Changing a nanobody against a Kiloniella Rap1a protein

The target is the Rap1a immunity protein domain-containing protein from Kiloniella.

Target sequence: MFRIFIFGFLLFTSSNSFAGQQLTNKELAQLCNSEDRWYGGLCNGYITGTVESLLEMREQGLIAEAFCFPANTQRGQYIDLIRQSFANKAETQSAFENIVLTLREKYPCE

Starting nanobody, numbered sequentially: DVQLQASGGGSVQAGGSLRLSCVASQNIFRAFIGGWYRQVPGSQRERVALIFRGLTNYAGSVEGRFTISRDNAKNSIYLQMNNLKPEDSAVYYCRAESDGSYWGQGTQVTVSS

Backbone model:
């Protein structure tokens, strides 16, 4: 008596999502506006990780300049700017795009 | 408004398992930020487990024994509690963040020696 094993990927589930959809403005705003310190840490970590990655890639010549910080710009300044930006942006826009465009508007390069 | 319904509490002997469920009344699709907290009478409510997308965070006292998960199709988060200890006895609350911050009703977990 032979049993036929149907070989199927039953993980069609979020198969559409495993490399990661970009974080949306709505999702980042929810992290940033949470009273829970772990979610707040994720908010700040996303913002700073995005900014520092862009700066490093620019320094290595991998990307063009997206924005230009004045001397002595502190991490808290751009975090606060991004935390204030959500009300003026579409909820479905990527959080990454919002960060870049907001920083470019505030800190243009010559 | 979002309403949360927590269930799955009960009594179990030490070493046993329970699974808590928390169902949201609205589709908090993709943006569901969730967590489980617990409270013993006379103490502040303490964080047990949090989830955001695939990222999880656990209190040290439950790490390795408890697992938080999410099912977006059912608007639900779960807490699988294995190897339960008497000190896990508490009222457990779920929390969700969407358009605001919402708490479920408590569900009692009692672990006997």

Every structure and effect here is a computed prediction, and none has been confirmed by experiment.

Problem. How does p.Arg30Ser + p.Ala31Gly + p.Arg53Gly affect the starting nanobody?

Solution. Predicted affinity decreases sharply, and no reliable complex emerges. Both arginines hydrogen-bond to target Gln21, and Arg53 also lies against target Leu23 and forms a salt bridge with Glu27. Losing these long, charged side chains probably matters more than trimming the peripheral Ala31.

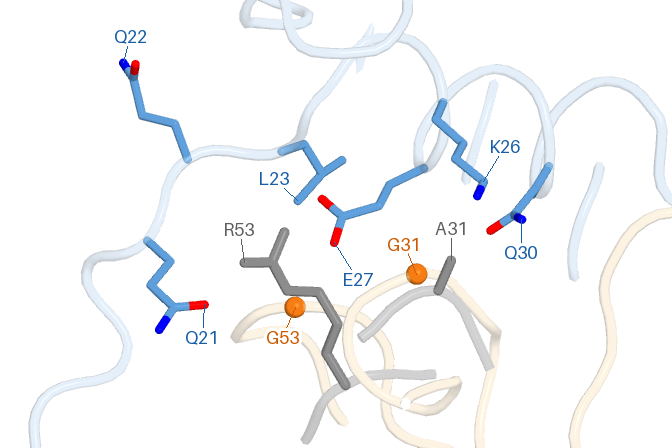
Nanobody changes p.Arg53Gly + p.Ala31Gly near target Gln21, Leu23 and Glu27, with old side chains gray, new ones orange and target residues blue. In every panel, a dashed line is a polar contact in that particular model; the text follows the consensus of the predictions, so the two can differ.

Problem. What does p.Arg30Pro + p.Leu50Phe + p.Asn57Val do to the starting nanobody?

Solution. It is predicted to be strongly deleterious. In CDR2, Leu50 rests against target Asp36, Trp38 and Tyr39, and Asn57 against Trp38. A bulky ring may crowd this patch, while proline cannot supply Arg30's hydrogen bond.

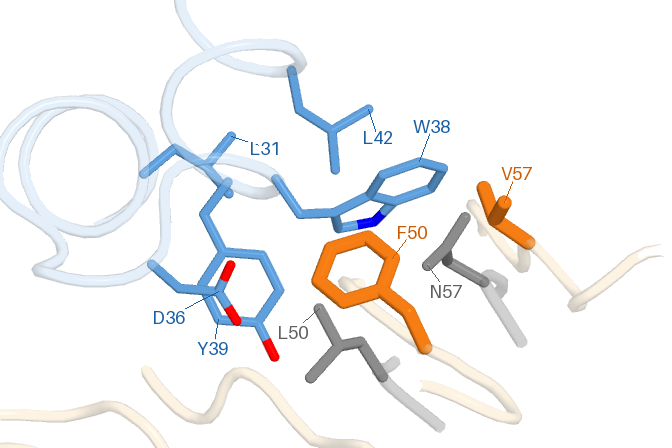
Changes p.Leu50Phe + p.Asn57Val near target Asp36, Trp38 and Tyr39.

Problem. How does the starting nanobody respond to p.Phe52Leu?

Solution. The result is expected to be a far weaker binder. Phe52 sits among target Leu23, Glu27, Leu31, Tyr39 and Leu42. Leucine is also hydrophobic, so the broad aromatic ring is probably what this surface needs.

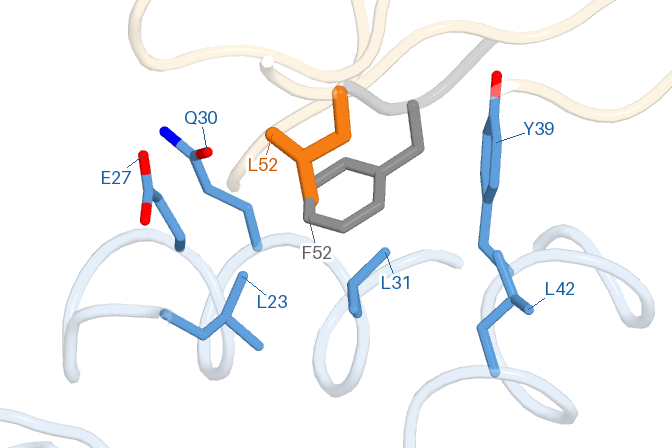
Change p.Phe52Leu near target Leu23, Leu31, Tyr39 and Leu42.

Problem. What follows from p.Ala31Arg + p.Leu50Ile + p.Asp99Arg in the starting nanobody?

Solution. Predicted affinity decreases greatly. Ala31 only grazes target Lys26, Glu27 and Gln30, and Asp99 has no consistent partner. Arginine at 31 could meet crowding or repulsion from Lys26, and isoleucine reshapes the contact with target Trp38 and Tyr39, but these effects cannot be separated.

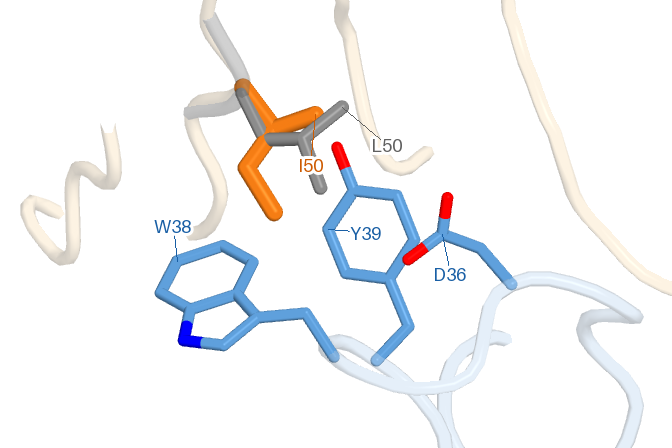
Change p.Leu50Ile, overlaid on the earlier design's pose, near target Asp36, Trp38 and Tyr39.

Problem. What is the effect of p.Ile51Lys on the starting nanobody?

Solution. It is predicted to be beneficial, giving the best design so far. Either residue hydrogen-bonds to target Tyr39 through its backbone. Nearby, Arg53 gains a hydrogen bond to the backbone of target Gln22, while Phe52 loses contact with Tyr39. The benefit may come indirectly, from a shift in CDR2.

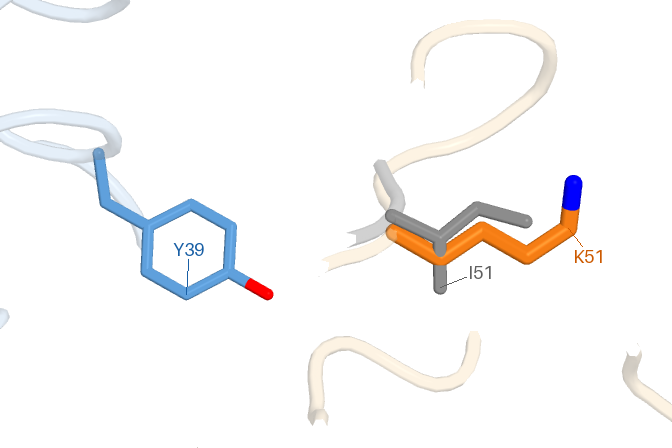
Change p.Ile51Lys beside target Tyr39.

Problem. With Lys51 carried forward, what does p.Arg30Lys + p.Asn57Thr + p.Ser98Lys do?

Solution. This design is expected to be a much weaker binder and is dropped. Arg30 now only brushes target Gln21 and Glu27, as Ser98 does Gln30. Branched threonine may fit target Trp38 less well than Asn57, but the contacts do not explain so large a loss.

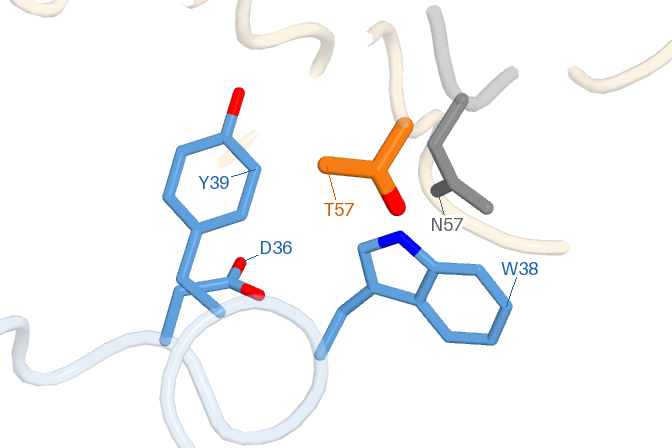
Change p.Asn57Thr near target Trp38.

Problem. How does p.Leu50Met affect the best design so far?

Solution. It is predicted to be severely deleterious, leaving no dependable pose. Leu50 nestles against target Trp38 and Tyr39. Methionine is similarly greasy but unbranched and more flexible, which suggests that shape matters here.

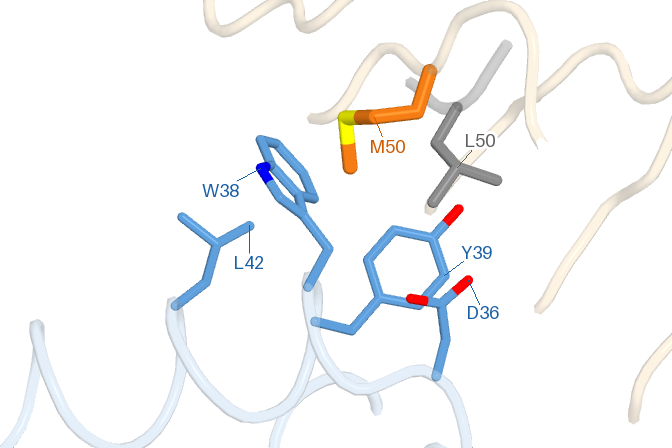
Change p.Leu50Met near target Trp38 and Tyr39.

Problem. What happens to the best design so far with p.Gly35Tyr + p.Leu50Asn?

Solution. Predicted affinity decreases steeply. Gly35 lies just within reach of target Tyr39, where a large ring may not fit, and asparagine offers a polar amide to the aromatic surface Leu50 covers. Either could be responsible.

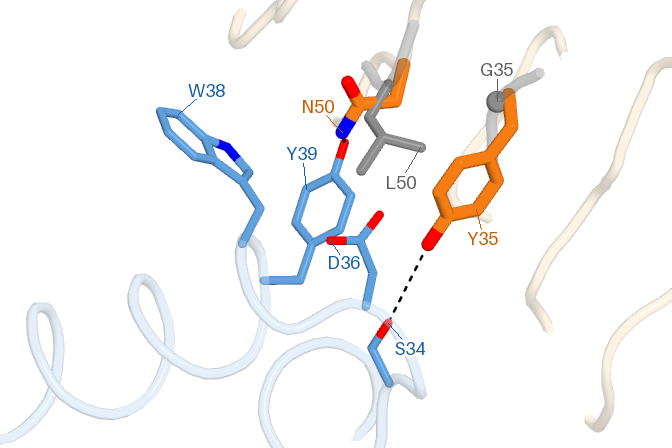
Changes p.Leu50Asn + p.Gly35Tyr near target Asp36, Trp38 and Tyr39.

Problem. How does p.Gly34Asn + p.Arg53Ala + p.Ser98Glu compare with the best design so far?

Solution. It is expected to be a far weaker binder. Gly34 hydrogen-bonds to target Tyr39 through its backbone, and Ser98 is marginal. The likeliest cause is alanine at 53, which cannot reproduce arginine's salt bridge to target Glu27 or its hydrogen bonds to the Gln21 and Gln22 backbone.

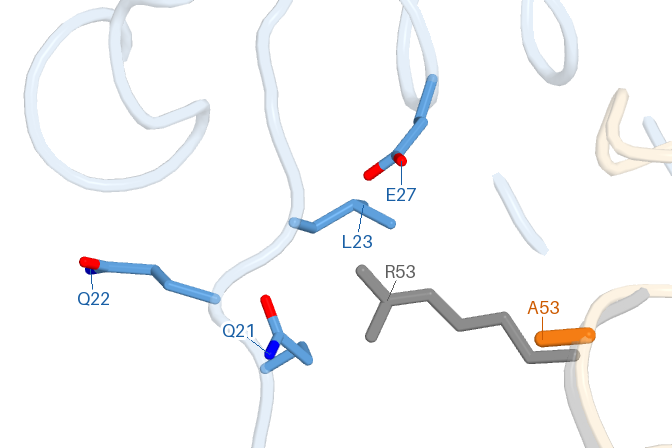
Change p.Arg53Ala near target Gln21, Gln22, Leu23 and Glu27.

Problem. What does p.Lys51Pro do to the best design so far?

Solution. It is predicted to be neutral, and Lys51 stays. The backbone hydrogen bond to target Tyr39 survives, although Phe52 loses contact with target Glu27. Lysine's charge therefore seems unnecessary.

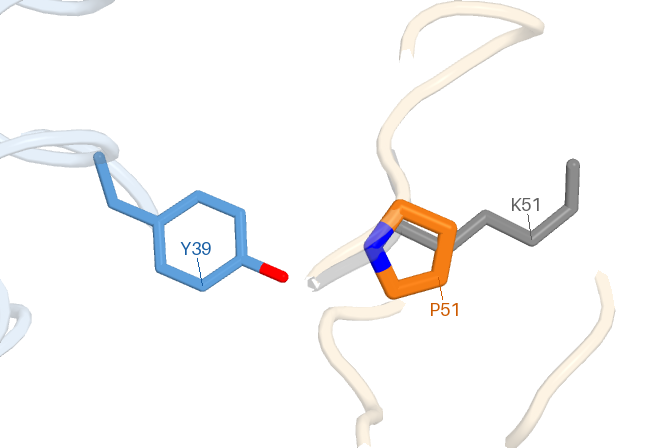
Change p.Lys51Pro beside target Tyr39.

Problem. How does the best design so far take p.Leu50Ile alone?

Solution. Predicted affinity decreases, though a complex is still modelled. Isoleucine keeps contact with target Trp38 and Tyr39, but Phe52 no longer packs against target Glu27, nor Glu97 against target Ser34. Branching nearer the backbone may alter how the nanobody sits.

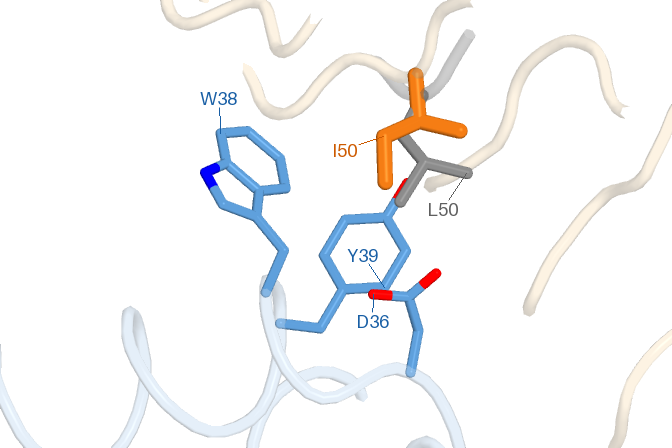
Change p.Leu50Ile near target Asp36, Trp38 and Tyr39.

Problem. What does p.Arg30His + p.Phe52Met do to the best design so far?

Solution. The pair is predicted to be strongly deleterious. Arg30 makes only glancing contact, whereas Phe52 lies against target Leu23, Glu27, Leu31, Trp38 and Leu42. As with leucine at 52, losing the ring is the probable cause, though histidine may contribute.

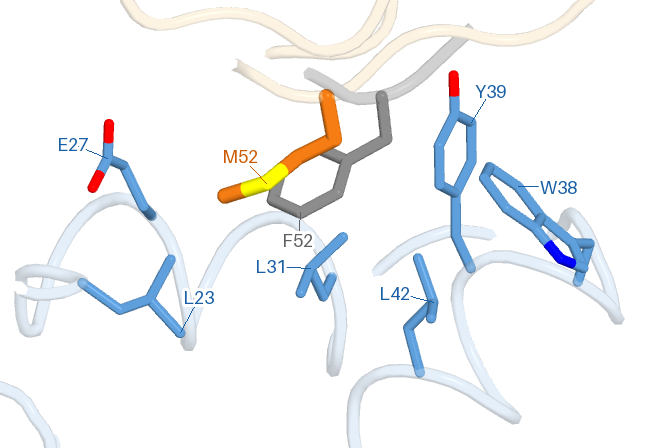
Change p.Phe52Met near target Leu23, Leu31, Trp38 and Leu42.

Problem. How does the best design so far fare with p.Ile33Pro + p.Gly34Phe + p.Leu55Ile?

Solution. Predicted affinity decreases drastically. Ile33 contacts target Gln30, Leu31 and Tyr39, and Leu55 contacts target Trp38. Proline followed by a bulky ring could distort CDR1 where Gly34's backbone bonds to Tyr39, but no single change is isolated.

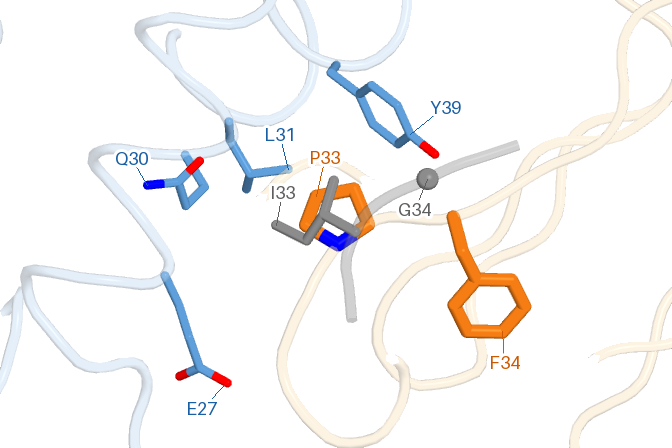
Changes p.Ile33Pro + p.Gly34Phe near target Gln30, Leu31 and Tyr39.

Problem. What is the effect of p.Leu50Glu + p.Lys51Leu on the best design so far?

Solution. A much weaker binder is expected. Position 51 bonds through its backbone and accepts varied side chains, so suspicion falls on glutamate, which brings a negative charge to target Trp38 and Tyr39, close to the acidic Asp36.

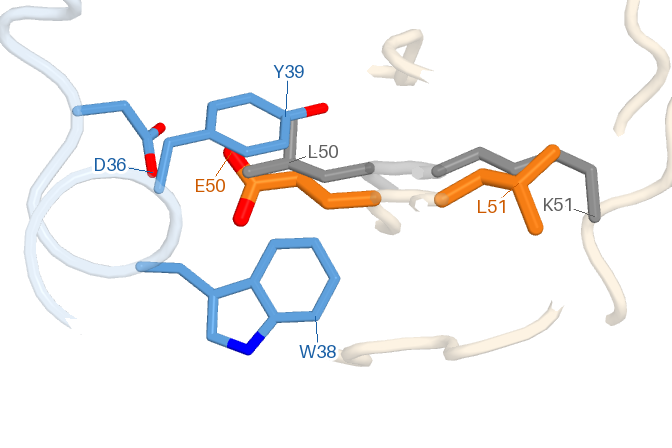
Changes p.Leu50Glu + p.Lys51Leu near target Asp36, Trp38 and Tyr39.

Problem. How does p.Gly54Asp + p.Leu55Met alter the best design so far?

Solution. Predicted affinity increases, and both changes are kept. Met55 retains leucine's contact with target Trp38 and also reaches Leu42. Asp54 grazes target Phe18, where glycine had no regular partner. Wider hydrophobic coverage may help, but neither change is tested alone.

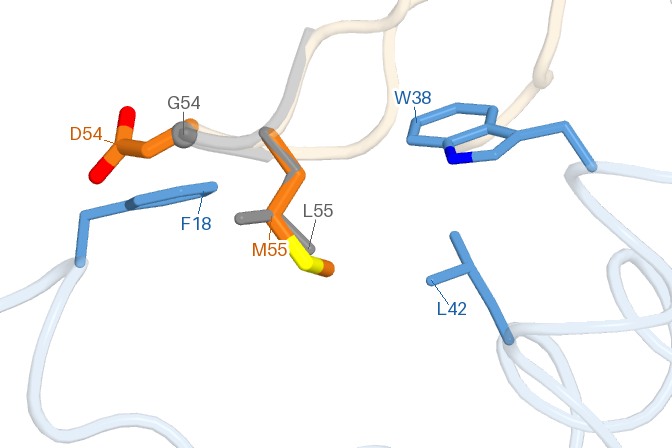
Changes p.Leu55Met + p.Gly54Asp near target Phe18, Trp38 and Leu42.

Problem. With those in place, what does p.Phe29Gly + p.Gly34Asn + p.Met55Leu do?

Solution. It is predicted to be beneficial and becomes the best design so far. Asn34 keeps the backbone hydrogen bond to target Tyr39 and adds packing against it. Gly29 brushes target Lys26, whereas Phe29 had no steady partner. The restored Leu55 touches both target Trp38 and Leu42, so that coverage does not require methionine.

Elsewhere, Arg30 gains a salt bridge to target Glu91, Phe32 meets target Tyr39, and Glu97 hydrogen-bonds to the backbone of target Glu35. Ile33 leaves target Gln30 and Tyr39, and Leu50 loses contact with target Asp36. CDR1 seems to settle differently, though credit belongs to the combination. Asn34 is evidently acceptable here, consistent with Ala53 causing the earlier loss.

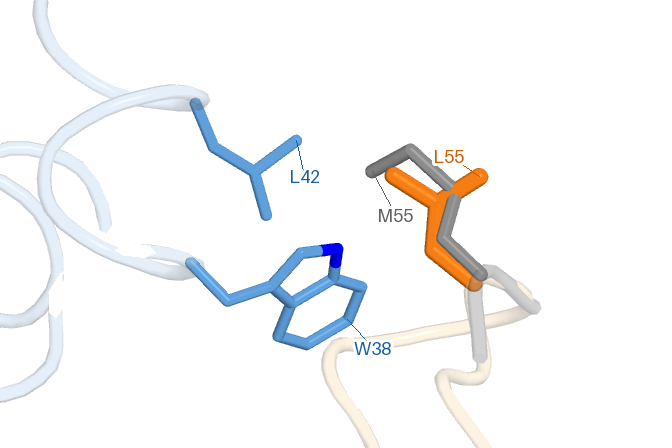
Change p.Met55Leu near target Trp38 and Leu42.

Problem. How does p.Gly29Ser + p.Leu55Phe + p.Glu97Asp compare with this best design so far?

Solution. It is expected to be a weaker binder and is not kept. Ser29 loses the light touch on target Lys26, and Phe55 keeps target Trp38 but loses Leu42. The shorter Asp97 still bonds to target Ser34 and avoids the like charge of Glu35, but gives up the hydrogen bond to its backbone. Arg30's salt bridge to target Glu91 also disappears. Together, these losses plausibly outweigh the relieved repulsion.

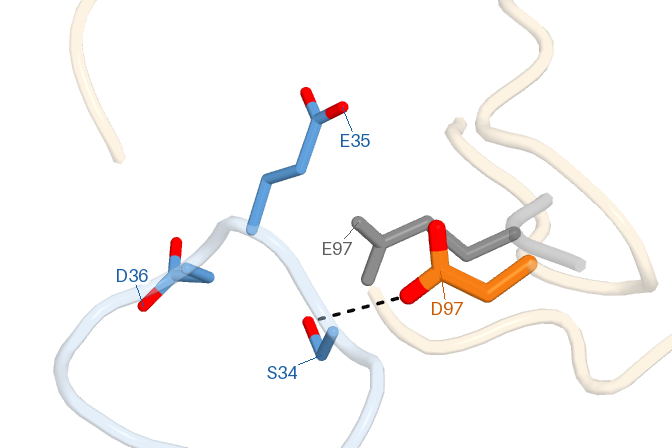
Change p.Glu97Asp near target Ser34, Glu35 and Asp36.

The best design overall carries p.Phe29Gly + p.Gly34Asn + p.Ile51Lys + p.Gly54Asp. It is expected to be a much stronger binder than the starting nanobody, with moderate confidence in its modelled interface.

Final sequence: DVQLQASGGGSVQAGGSLRLSCVASQNIGRAFINGWYRQVPGSQRERVALKFRDLTNYAGSVEGRFTISRDNAKNSIYLQMNNLKPEDSAVYYCRAESDGSYWGQGTQVTVSS

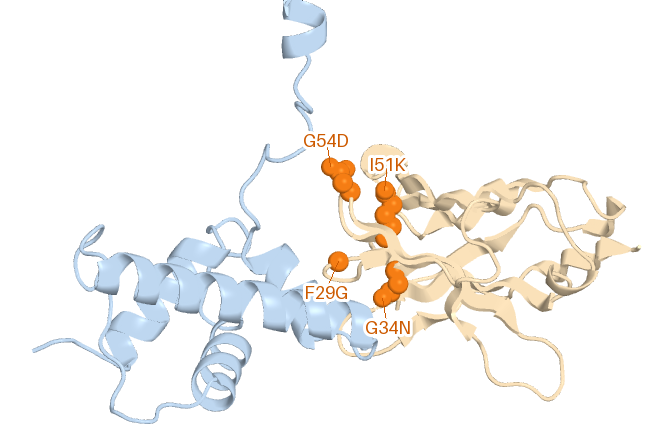
The final complex, with the target pale blue, the nanobody pale orange and side chains differing from the start as orange spheres.

The predictions favor a binder that closely fits the target's hydrophobic surface of Leu23, Leu31, Trp38, Tyr39 and Leu42. CDR2 does much of this work, with an aromatic Phe52, leucine specifically at 50, leucine or methionine at 55, and Asn57 against target Trp38. Nanobody positions 34 and 51 supply backbone hydrogen bonds to target Tyr39, with Asn34 and Phe32 packing against it. Position 51 does about equally well with lysine or proline.

Around this patch, the predictions favor charged and polar partners. Nanobody Arg53 pairs with target Glu27 and the Gln21 and Gln22 backbone, Arg30 with Glu91, Arg95 and Ser101 with Glu35, Tyr37 with Asp36, and Glu97 with Ser34 and the Glu35 backbone. The clearest things to avoid are replacing Leu50 or Phe52, even conservatively. Shortening Arg53 and placing large rings at 34 or 35 also look unfavorable, though that evidence comes only from combined changes.